# Nanobody substitutions at a helical site on a DUF1018 domain-containing protein

This site on a DUF1018 domain-containing protein asks a binder to cover aromatic and aliphatic side chains while accommodating the charged residues around them. Most of the surface is helical, with a short loop alongside, so a nanobody must fit both shapes and find partners for the polar groups it buries.

Target sequence: MISTRQLKILQSLLVRRFNDREARLAFLSSLVCRELGSSKELTEDEAFKVLDWLGYNYSNEAYFDSHSTQHLSILAKCHELGWVHEATPRIPDLQRLGRWLLSKKCPVQKPLKEMTSKEVSKVIGALEKIIEKRYEKK

Starting nanobody (VHH): QVQLQESGGGLVQAGGSLRLSCAASGTTFNIIAEGWYRQAPGKEREFVATINSDGRTAYADSVKGRFTISRDNAKNTVYLQMNSLKPEDTAVYYCAVIGYSRRLEMYWGQGTQVTVSS

This is the structural model for those sequences.
């Protein structure tokens, strides 16, 4: 099932391209190769494919405030998860983080900079659980 | 600019067959998906069938088992084989192409009339 944030981004991009609902649904149905009655019928994976074809920059979701200790904690967790650029491993991969922020695994469906402190804490907790599960499997 | 030329429509008796063709021409263009849509009088345009660049196909439930979409890459043409036609299939049939040059674009043909008589 498409996430709330994926749907919001997708609808915004499609409204700029197509003036009516018929055209938008025809576009999506052809692109994902199945009949759709609504953009809400997209799966999460289909929505990522459509956003990829539309050229969405996932780092838009992951822009952070360098003066926020909570945001810096998220970046540290990305590093611990190996969500880093291969050529420059000290730099977090904001595309990878942004893609995760769009997924249903993220408990908050907003760009990082738009989150309250309480919402950021939920995101930190979700990332901590992912890290814990990796250590349980070693 | 991509140009789509549809052909093969006409009048046919129920139970009959028609084959629609859609030839694409124009500037260089990476086709991602192609499809057929139809619009009956007083109704919204509806999905009929699609084929993507990988050769995967999808059909509306109302046409499954009766209609077949296919593509001839050498001719840059997509076909819709319509068998066991019903009066409910009466509509204007539109070809559509999704492709990429500088950005993702969708193009429509002008439509071809299909009329199925009882």
């Amino acid at each position: 099932m498409i996430s709330t944030r994926q749907l919001k981004i997708l609808q915004s991009l499609l409204v700029r391209r197509f003036n009516d609902r018929e055209a938008r649904l025809a576009f999506l149905s052809s692109l994902v190769c199945r009949e759709l009655g609504s953009s809400k019928e997209l799966t999460e994976d289909e929505a990522f494919k459509v956003l990829d074809w539309l050229g969405y920059n996932y780092s838009n979701e992951a822009y952070f405030d360098s003066h926020s200790t909570q945001h810096l904690s998220i970046l540290a967790k990305c590093h611990e998860l190996g969500w880093v650029h291969e050529a420059t491993p000290r730099i977090p991969d904001l595309q990878r983080l942004g893609r995760w922020l769009l997924s249903k695994k993220c408990p908050v469906q907003k760009p990082l900079k738009e989150m309250t402190s309480k919402e950021v804490s939920k995101v930190i907790g979700a990332l901590e659980k992912i890290i814990e599960k990796r250590y349980e499997k070693k | 600019q991509v140009q789509l030329q549809e052909s093969g429509g006409g009048l046919v008796q129920a139970g009959g067959s028609l084959r629609l063709s859609c030839a694409a021409s124009g500037t260089t263009f990476n086709i991602i998906a192609e499809g057929w849509y139809r619009q009956a009088p007083g109704k919204e345009r509806e999905f009929v069938a699609t084929i993507n660049s990988d050769g995967r196909t999808a059909y509306a439930d109302s046409v499954k088992g009766r209609f077949t979409i296919s593509r001839d890459n050498a001719k840059n043409t997509v076909y819709l084989q319509m068998n066991s036609l019903k009066p409910e299939d009466t509509a204007v049939y539109y070809c559509a192409v999704i492709g990429y040059s500088r950005r993702l674009e969708m193009y429509w043909g002008q439509g071809t009339q299909v009329t199925v008589s009882s």

Residues are numbered sequentially along each chain, without an antibody numbering scheme. All structures and outcomes here come from computational prediction, and none from an experiment.

In the starting model, Ile98, Leu104 and Met106 of the binder's third loop, CDR3, gather around target Phe27. CDR1 reaches target Ser30 and Trp53, and CDR2 lies against target Cys33. The framework also takes part, with binder Tyr37 and Trp108 resting on target Ala26. Each trial modifies the running best, which at first is this design.

## Trial 1: Positions 104 and 106

Serine in place of Leu104, with valine in place of Met106, is a large predicted loss for binding. In CDR3, Leu104 lies against target Phe27 and Trp53 and hydrogen-bonds through its backbone to target Arg17, while Met106 covers target Phe18, Ala26 and Phe27. The variant has no reliable pose, but two shorter side chains probably leave this aromatic patch poorly covered.

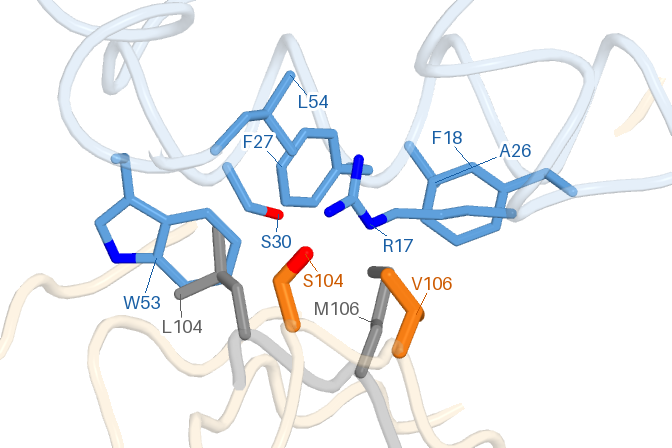
Serine in place of Leu104 and valine in place of Met106 near target Phe27 and Trp53, with old side chains gray, new ones orange and target residues blue. Only one of the repeated predictions is pictured each time, with dashes for its possible hydrogen bonds; only those that persist from model to model count as bonds in the text.

## Trial 2: Positions 50 and 56

The variant with leucine in place of Thr50 and lysine in place of Arg56 shows much poorer predicted binding. In CDR2, Thr50 touches target Cys33 and Arg56 sits near the like charge of target Lys49. Leucine may crowd the target loop, while lysine keeps the positive charge. The new contacts are uncertain, and neither substitution can be blamed alone.

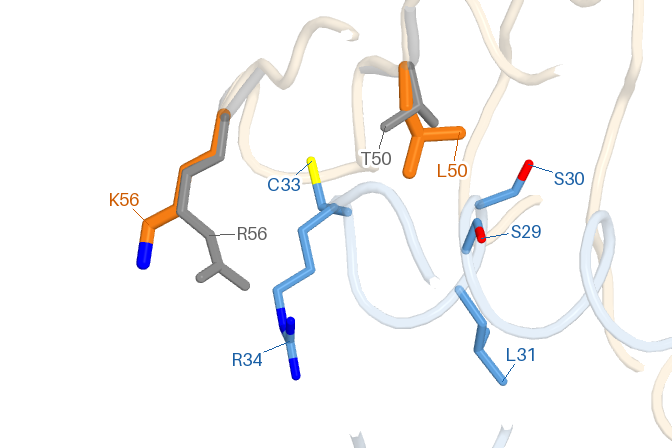
Leucine in place of Thr50 and lysine in place of Arg56, laid onto the earlier pose near target Ser30 and Cys33.

## Trial 3: Positions 104 and 106

One would expect the variant with methionine in place of Leu104 and threonine in place of Met106 to bind far more weakly than the running best. Both original residues meet target Phe27. Methionine remains hydrophobic, but threonine is short and partly polar, so the pair may cover that ring less well. The model cannot place the variant confidently.

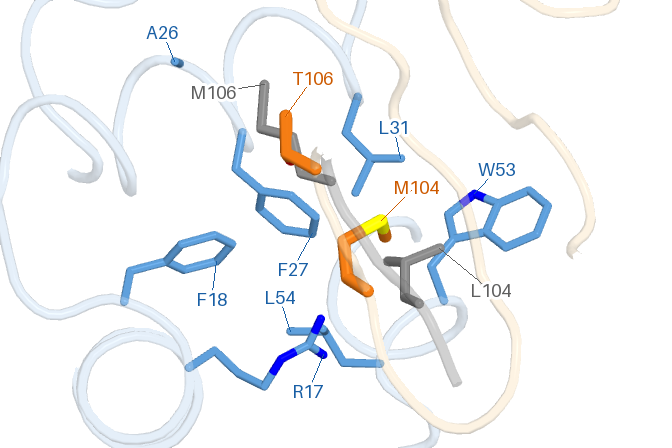
Methionine in place of Leu104 and threonine in place of Met106, laid onto the earlier pose near target Phe18, Phe27 and Trp53.

## Trial 4: Positions 56 and 58

With leucine in place of Arg56 and threonine in place of Ala58, binding is predicted to be compromised. Leucine removes a positive charge near target Lys49, while threonine adds a branch where alanine meets target Cys33. Crowding in CDR2 could outweigh any electrostatic relief, or arginine may be useful in itself. No dependable pose settles the matter.

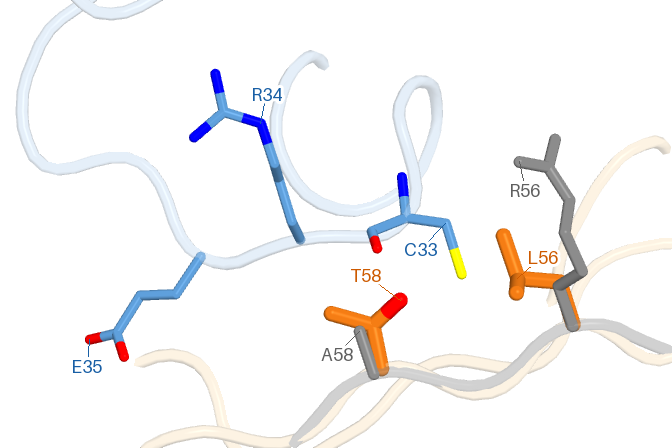
Leucine in place of Arg56 and threonine in place of Ala58, laid onto the earlier pose near target Cys33, Arg34 and Glu35.

## Trial 5: Positions 56 and 106

Tyrosine in place of both Arg56 and Met106 is a loss for computed binding. The charge near target Lys49 again disappears, and a rigid ring replaces the flexible chain lying across target Ala26 and Phe27. That ring may fit less readily, although the variant's placement is uncertain and the two effects cannot be separated.

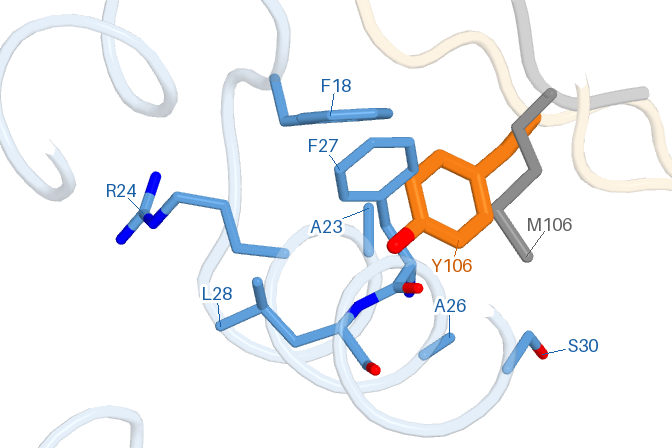
Tyrosine in place of Met106, laid onto the earlier pose near target Phe18, Ala26 and Phe27.

## Trial 6: Position 32

The variant with tryptophan in place of Ile32 shows much poorer modelled binding. This CDR1 isoleucine rests against target Trp53. Two indole rings can stack in principle, but no convincing pose emerges here. Since the substitution is made alone, the result suggests that the space suits a compact aliphatic group better than a broad ring.

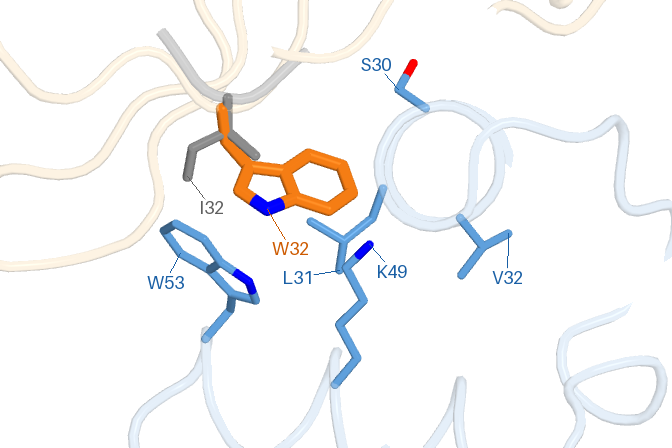
Tryptophan in place of Ile32, near target Leu31, Lys49 and Trp53.

## Trial 7: Position 57

One would expect the variant with tyrosine in place of Thr57 to bind about as tightly as the running best. Before and after, this CDR2 residue only grazes target Cys33, so the ring appears to be accommodated without adding useful packing. The substitution is not carried forward.

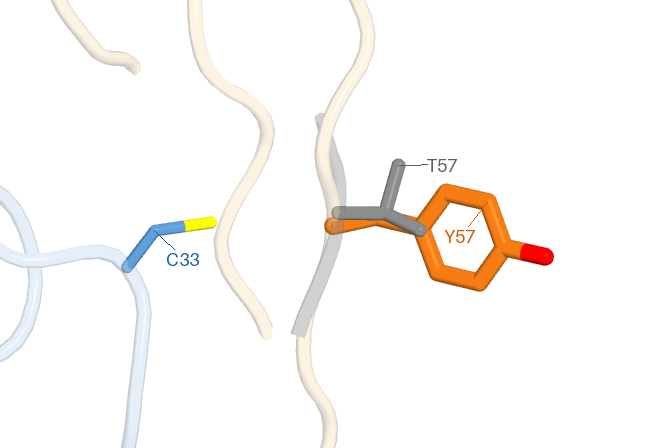
Tyrosine in place of Thr57, near target Cys33.

## Trial 8: Positions 104 and 106

With tryptophan in place of Leu104 and threonine in place of Met106, binding is predicted to be severely compromised. The original pair spans target Phe18, Phe27 and Trp53, whereas the new pair has no trustworthy placement. Extra bulk at one CDR3 position apparently cannot make up for lost reach at the other, and may itself be an obstacle.

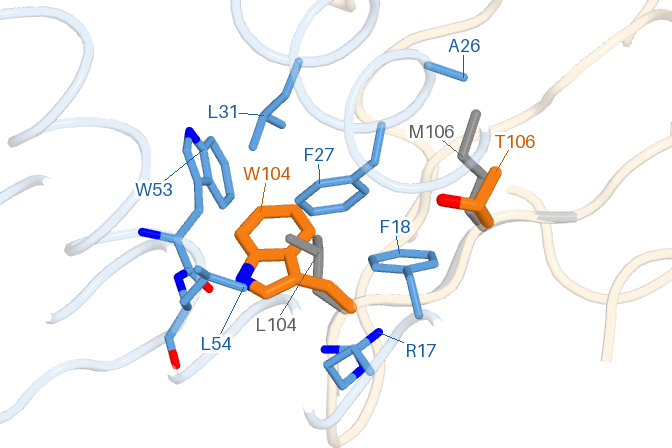
Tryptophan in place of Leu104 and threonine in place of Met106, laid onto the earlier pose near target Phe18, Phe27 and Trp53.

## Trial 9: Position 52

Tryptophan in place of Asn52 is a predicted loss for binding. The CDR2 asparagine makes only glancing contact with target Cys33, and its replacement leaves the pose uncertain. With little direct contact to lose, the cost may come from fitting a wide, rigid ring beside the target loop or from disturbing the shape of CDR2.

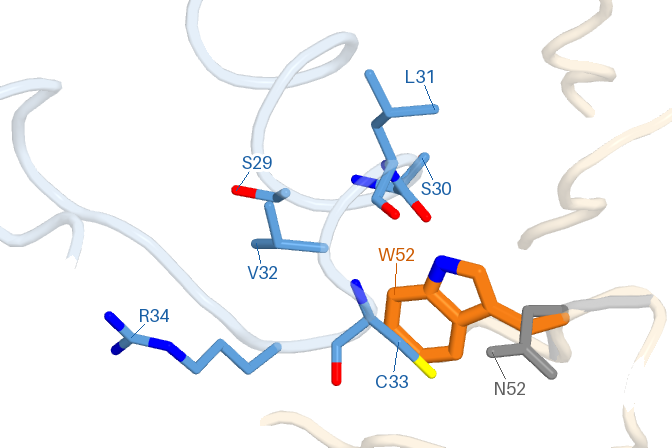
Tryptophan in place of Asn52, laid onto the earlier pose near target Leu31, Val32 and Cys33.

## Trial 10: Positions 57 and 106

The variant with valine in place of Thr57 and serine in place of Met106 shows far poorer computed binding. Thr57 hardly reaches target Cys33, whereas Met106 is well seated on target Phe18, Ala26 and Phe27. Loss of that hydrophobic cover is a plausible cause, but the new contacts are unresolved and valine may contribute too.

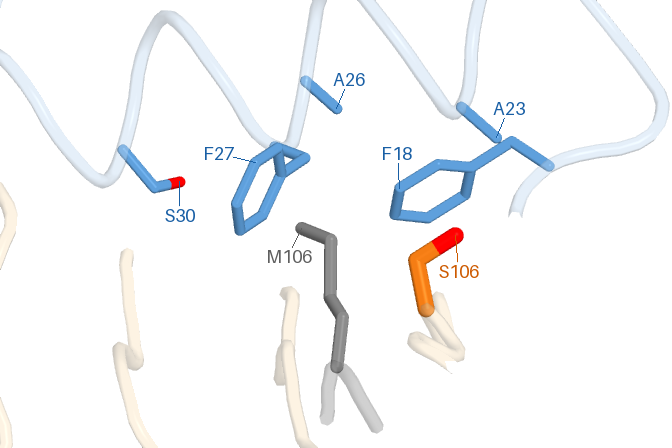
Serine in place of Met106, near target Phe18, Ala26 and Phe27.

## Trial 11: Position 56

One would expect the variant with proline in place of Arg56 to bind more weakly than the running best. Removing the like charge near target Lys49 is thus no guarantee of improvement. Proline restricts the backbone and lacks an amide hydrogen, so it may distort CDR2, though there is no reliable pose to confirm this.

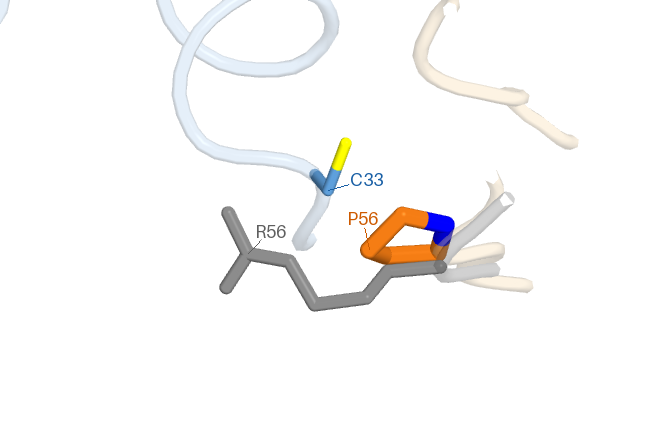
Proline in place of Arg56, near target Cys33.

## Trial 12: Positions 33 and 103

With tyrosine in place of Ala33 and glutamate in place of Arg103, binding is expected to suffer greatly. Binder Ala33, in CDR1, sits against target Ser30, where a ring may not fit. Arg103, in CDR3, lies near target Arg17, so reversing its charge looks attractive, but the uncertain pose gives no evidence of a salt bridge. The starting design remains the running best.

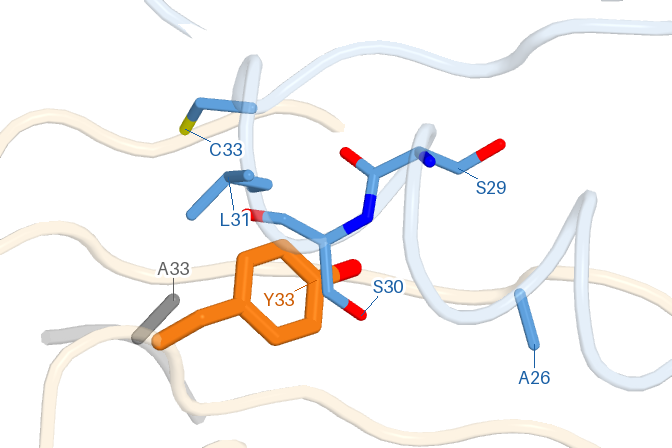
Tyrosine in place of Ala33, laid onto the earlier pose near target Ser29, Ser30 and Cys33.

## Trial 13: Position 58

Glycine in place of Ala58 is a large predicted gain for binding. Alanine presses against target Cys33, whereas glycine only brushes it, and binder Glu44 also loses its packing against target Glu22. These reduced contacts do not explain the gain. Removing the methyl group, or freeing the backbone, may let CDR2 settle more comfortably. The Gly58 variant becomes the running best.

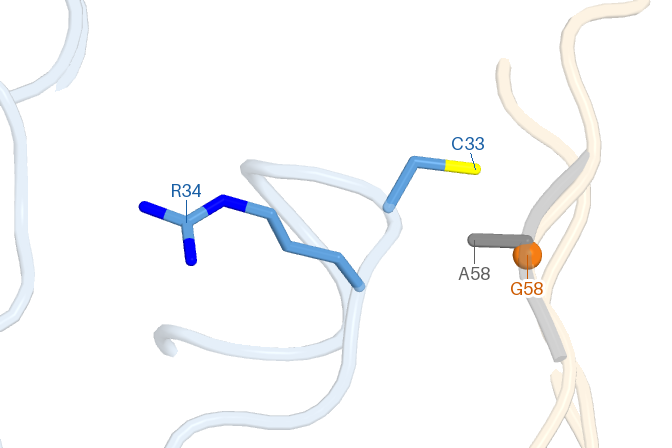
Glycine in place of Ala58, near target Cys33 and Arg34.

## Trial 14: Positions 52 and 57

The variant with arginine in place of Asn52 and tyrosine in place of Thr57 shows better predicted binding. In the running best, Asn52 lies against target Cys33. Arginine keeps that contact, extends to target Trp53 and hydrogen-bonds to the backbone of target Leu31, despite the nearby positive charge of target Lys49. Elsewhere, binder Tyr100 gains a hydrogen bond to the backbone of target Trp53.

Position 57 still only skims target Cys33. The contacts suggest that a long, flexible hydrogen-bond donor suits position 52 in a way tryptophan does not, but arginine is not tested alone, so the gain belongs to the pair. Both substitutions join Gly58 in the running best.

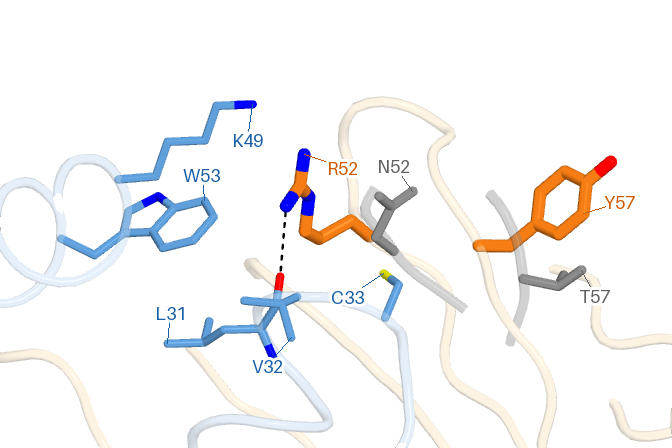
Arginine in place of Asn52 and tyrosine in place of Thr57, near target Leu31, Cys33, Lys49 and Trp53.

## Trial 15: Position 32

One would expect the variant with tryptophan in place of Ile32 to bind much more weakly than the new running best. Isoleucine still contacts target Trp53, and tryptophan again leaves the binder without a credible placement. The revised CDR2 does not rescue this substitution, which points to a local problem of fit.

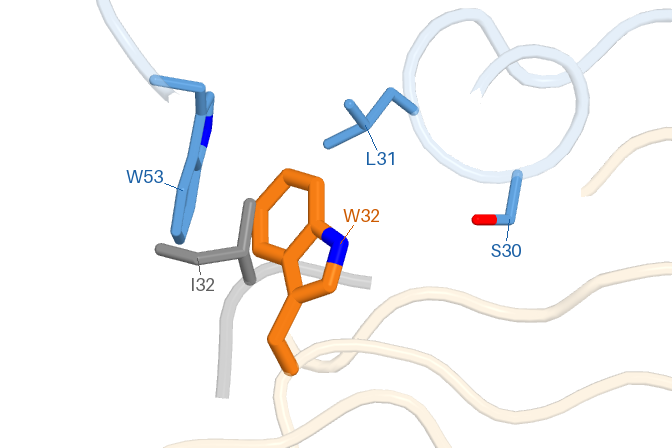
Tryptophan in place of Ile32, near target Ser30, Leu31 and Trp53.

## Trial 16: Position 57

With arginine in place of Tyr57, binding is predicted to be badly compromised. Tyrosine scarcely contacts target Cys33, while arginine forms a salt bridge and a backbone-to-backbone hydrogen bond with target Glu136, outside the original site. The pose shifts, and hydrogen bonds are lost between the binder's Arg45 backbone and target Glu22, and between binder Tyr100 and the target's Trp53 backbone. The new charge pair seems to draw the binder away from a better arrangement, so Tyr57 stays.

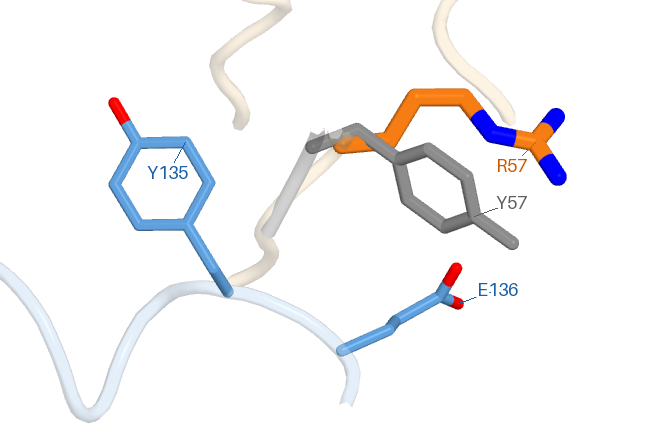
Arginine in place of Tyr57, near target Tyr135 and Glu136, with the old binder laid onto the new pose.

## Trial 17: Positions 28 and 32

Isoleucine in place of Thr28, with tryptophan in place of Ile32, is a large loss for modelled binding. In CDR1, Thr28 has no consistent target contact, while Ile32 meets target Trp53. The variant's contacts cannot be assigned. Tryptophan alone is already very costly, making it the likely cause, and the added isoleucine fails to compensate.

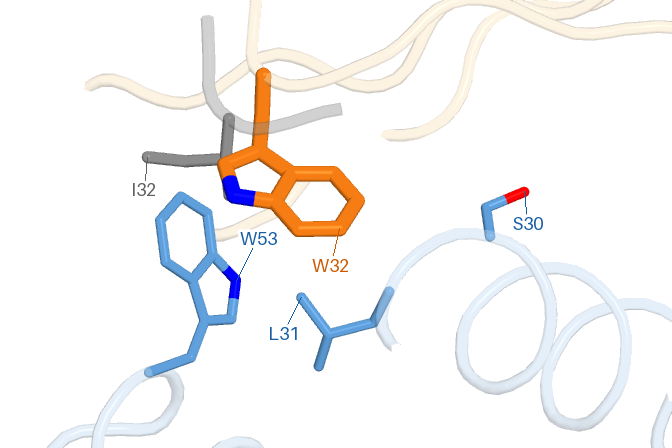
Tryptophan in place of Ile32, near target Ser30, Leu31 and Trp53.

## Trial 18: Position 100

The variant with histidine in place of Tyr100 shows essentially unchanged predicted binding. The CDR3 tyrosine hydrogen-bonds to the backbone of target Trp53, whereas the shorter histidine makes only faint contact with that residue. This bond therefore appears dispensable, and its loss alone is unlikely to explain trial 16. The running best keeps Tyr100.

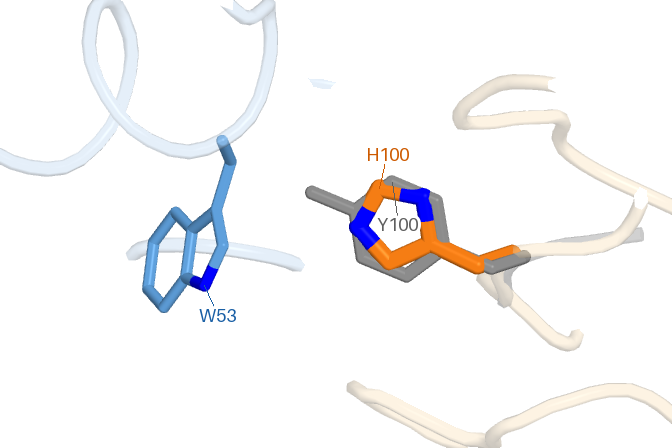
Histidine in place of Tyr100, near target Trp53.

## The resulting design

The overall best comes from trial 14, with arginine in place of Asn52, tyrosine in place of Thr57 and glycine in place of Ala58, all in CDR2. Its predicted binding is far better than that of the starting design, and its interface is modelled with moderate confidence.

Final sequence: QVQLQESGGGLVQAGGSLRLSCAASGTTFNIIAEGWYRQAPGKEREFVATIRSDGRYGYADSVKGRFTISRDNAKNTVYLQMNSLKPEDTAVYYCAVIGYSRRLEMYWGQGTQVTVSS

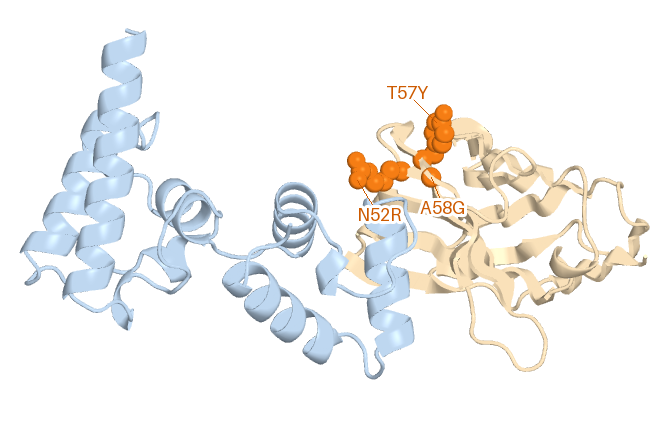
The whole final complex, with the target pale blue, the binder pale orange and the side chains that differ from the start as orange spheres.

## What this target wants from a binder

The predictions favor medium-sized hydrophobic side chains over the target's aromatic patch: binder Ile98, Leu104 and Met106 around target Phe27, and binder Ile32 and Leu104 against target Trp53. The framework supplies further contacts, although no trial varies them. Binder Tyr37 hydrogen-bonds to target Ala26 and Ser30, binder Phe47 covers target Ser29, Arg34 and Glu35, and the backbone of binder Arg45 bonds to target Glu22.

Around target Cys33, the favored CDR2 keeps Thr50 and Arg56, has glycine at 58, and combines Tyr57 with an arginine at 52 that reaches the target backbone. Position 57 accepts threonine or tyrosine, and position 100 in CDR3 accepts tyrosine or histidine.

The predictions argue against tryptophan at binder position 32 or 52, proline at 56 and arginine at 57. Every variant that replaces Met106 also fares worse, though always with a second substitution present. Like charges near target Arg17 and Lys49 persist in the best design, and no variant that removes one improves predicted binding, which suggests giving close fit priority over charge matching at this site.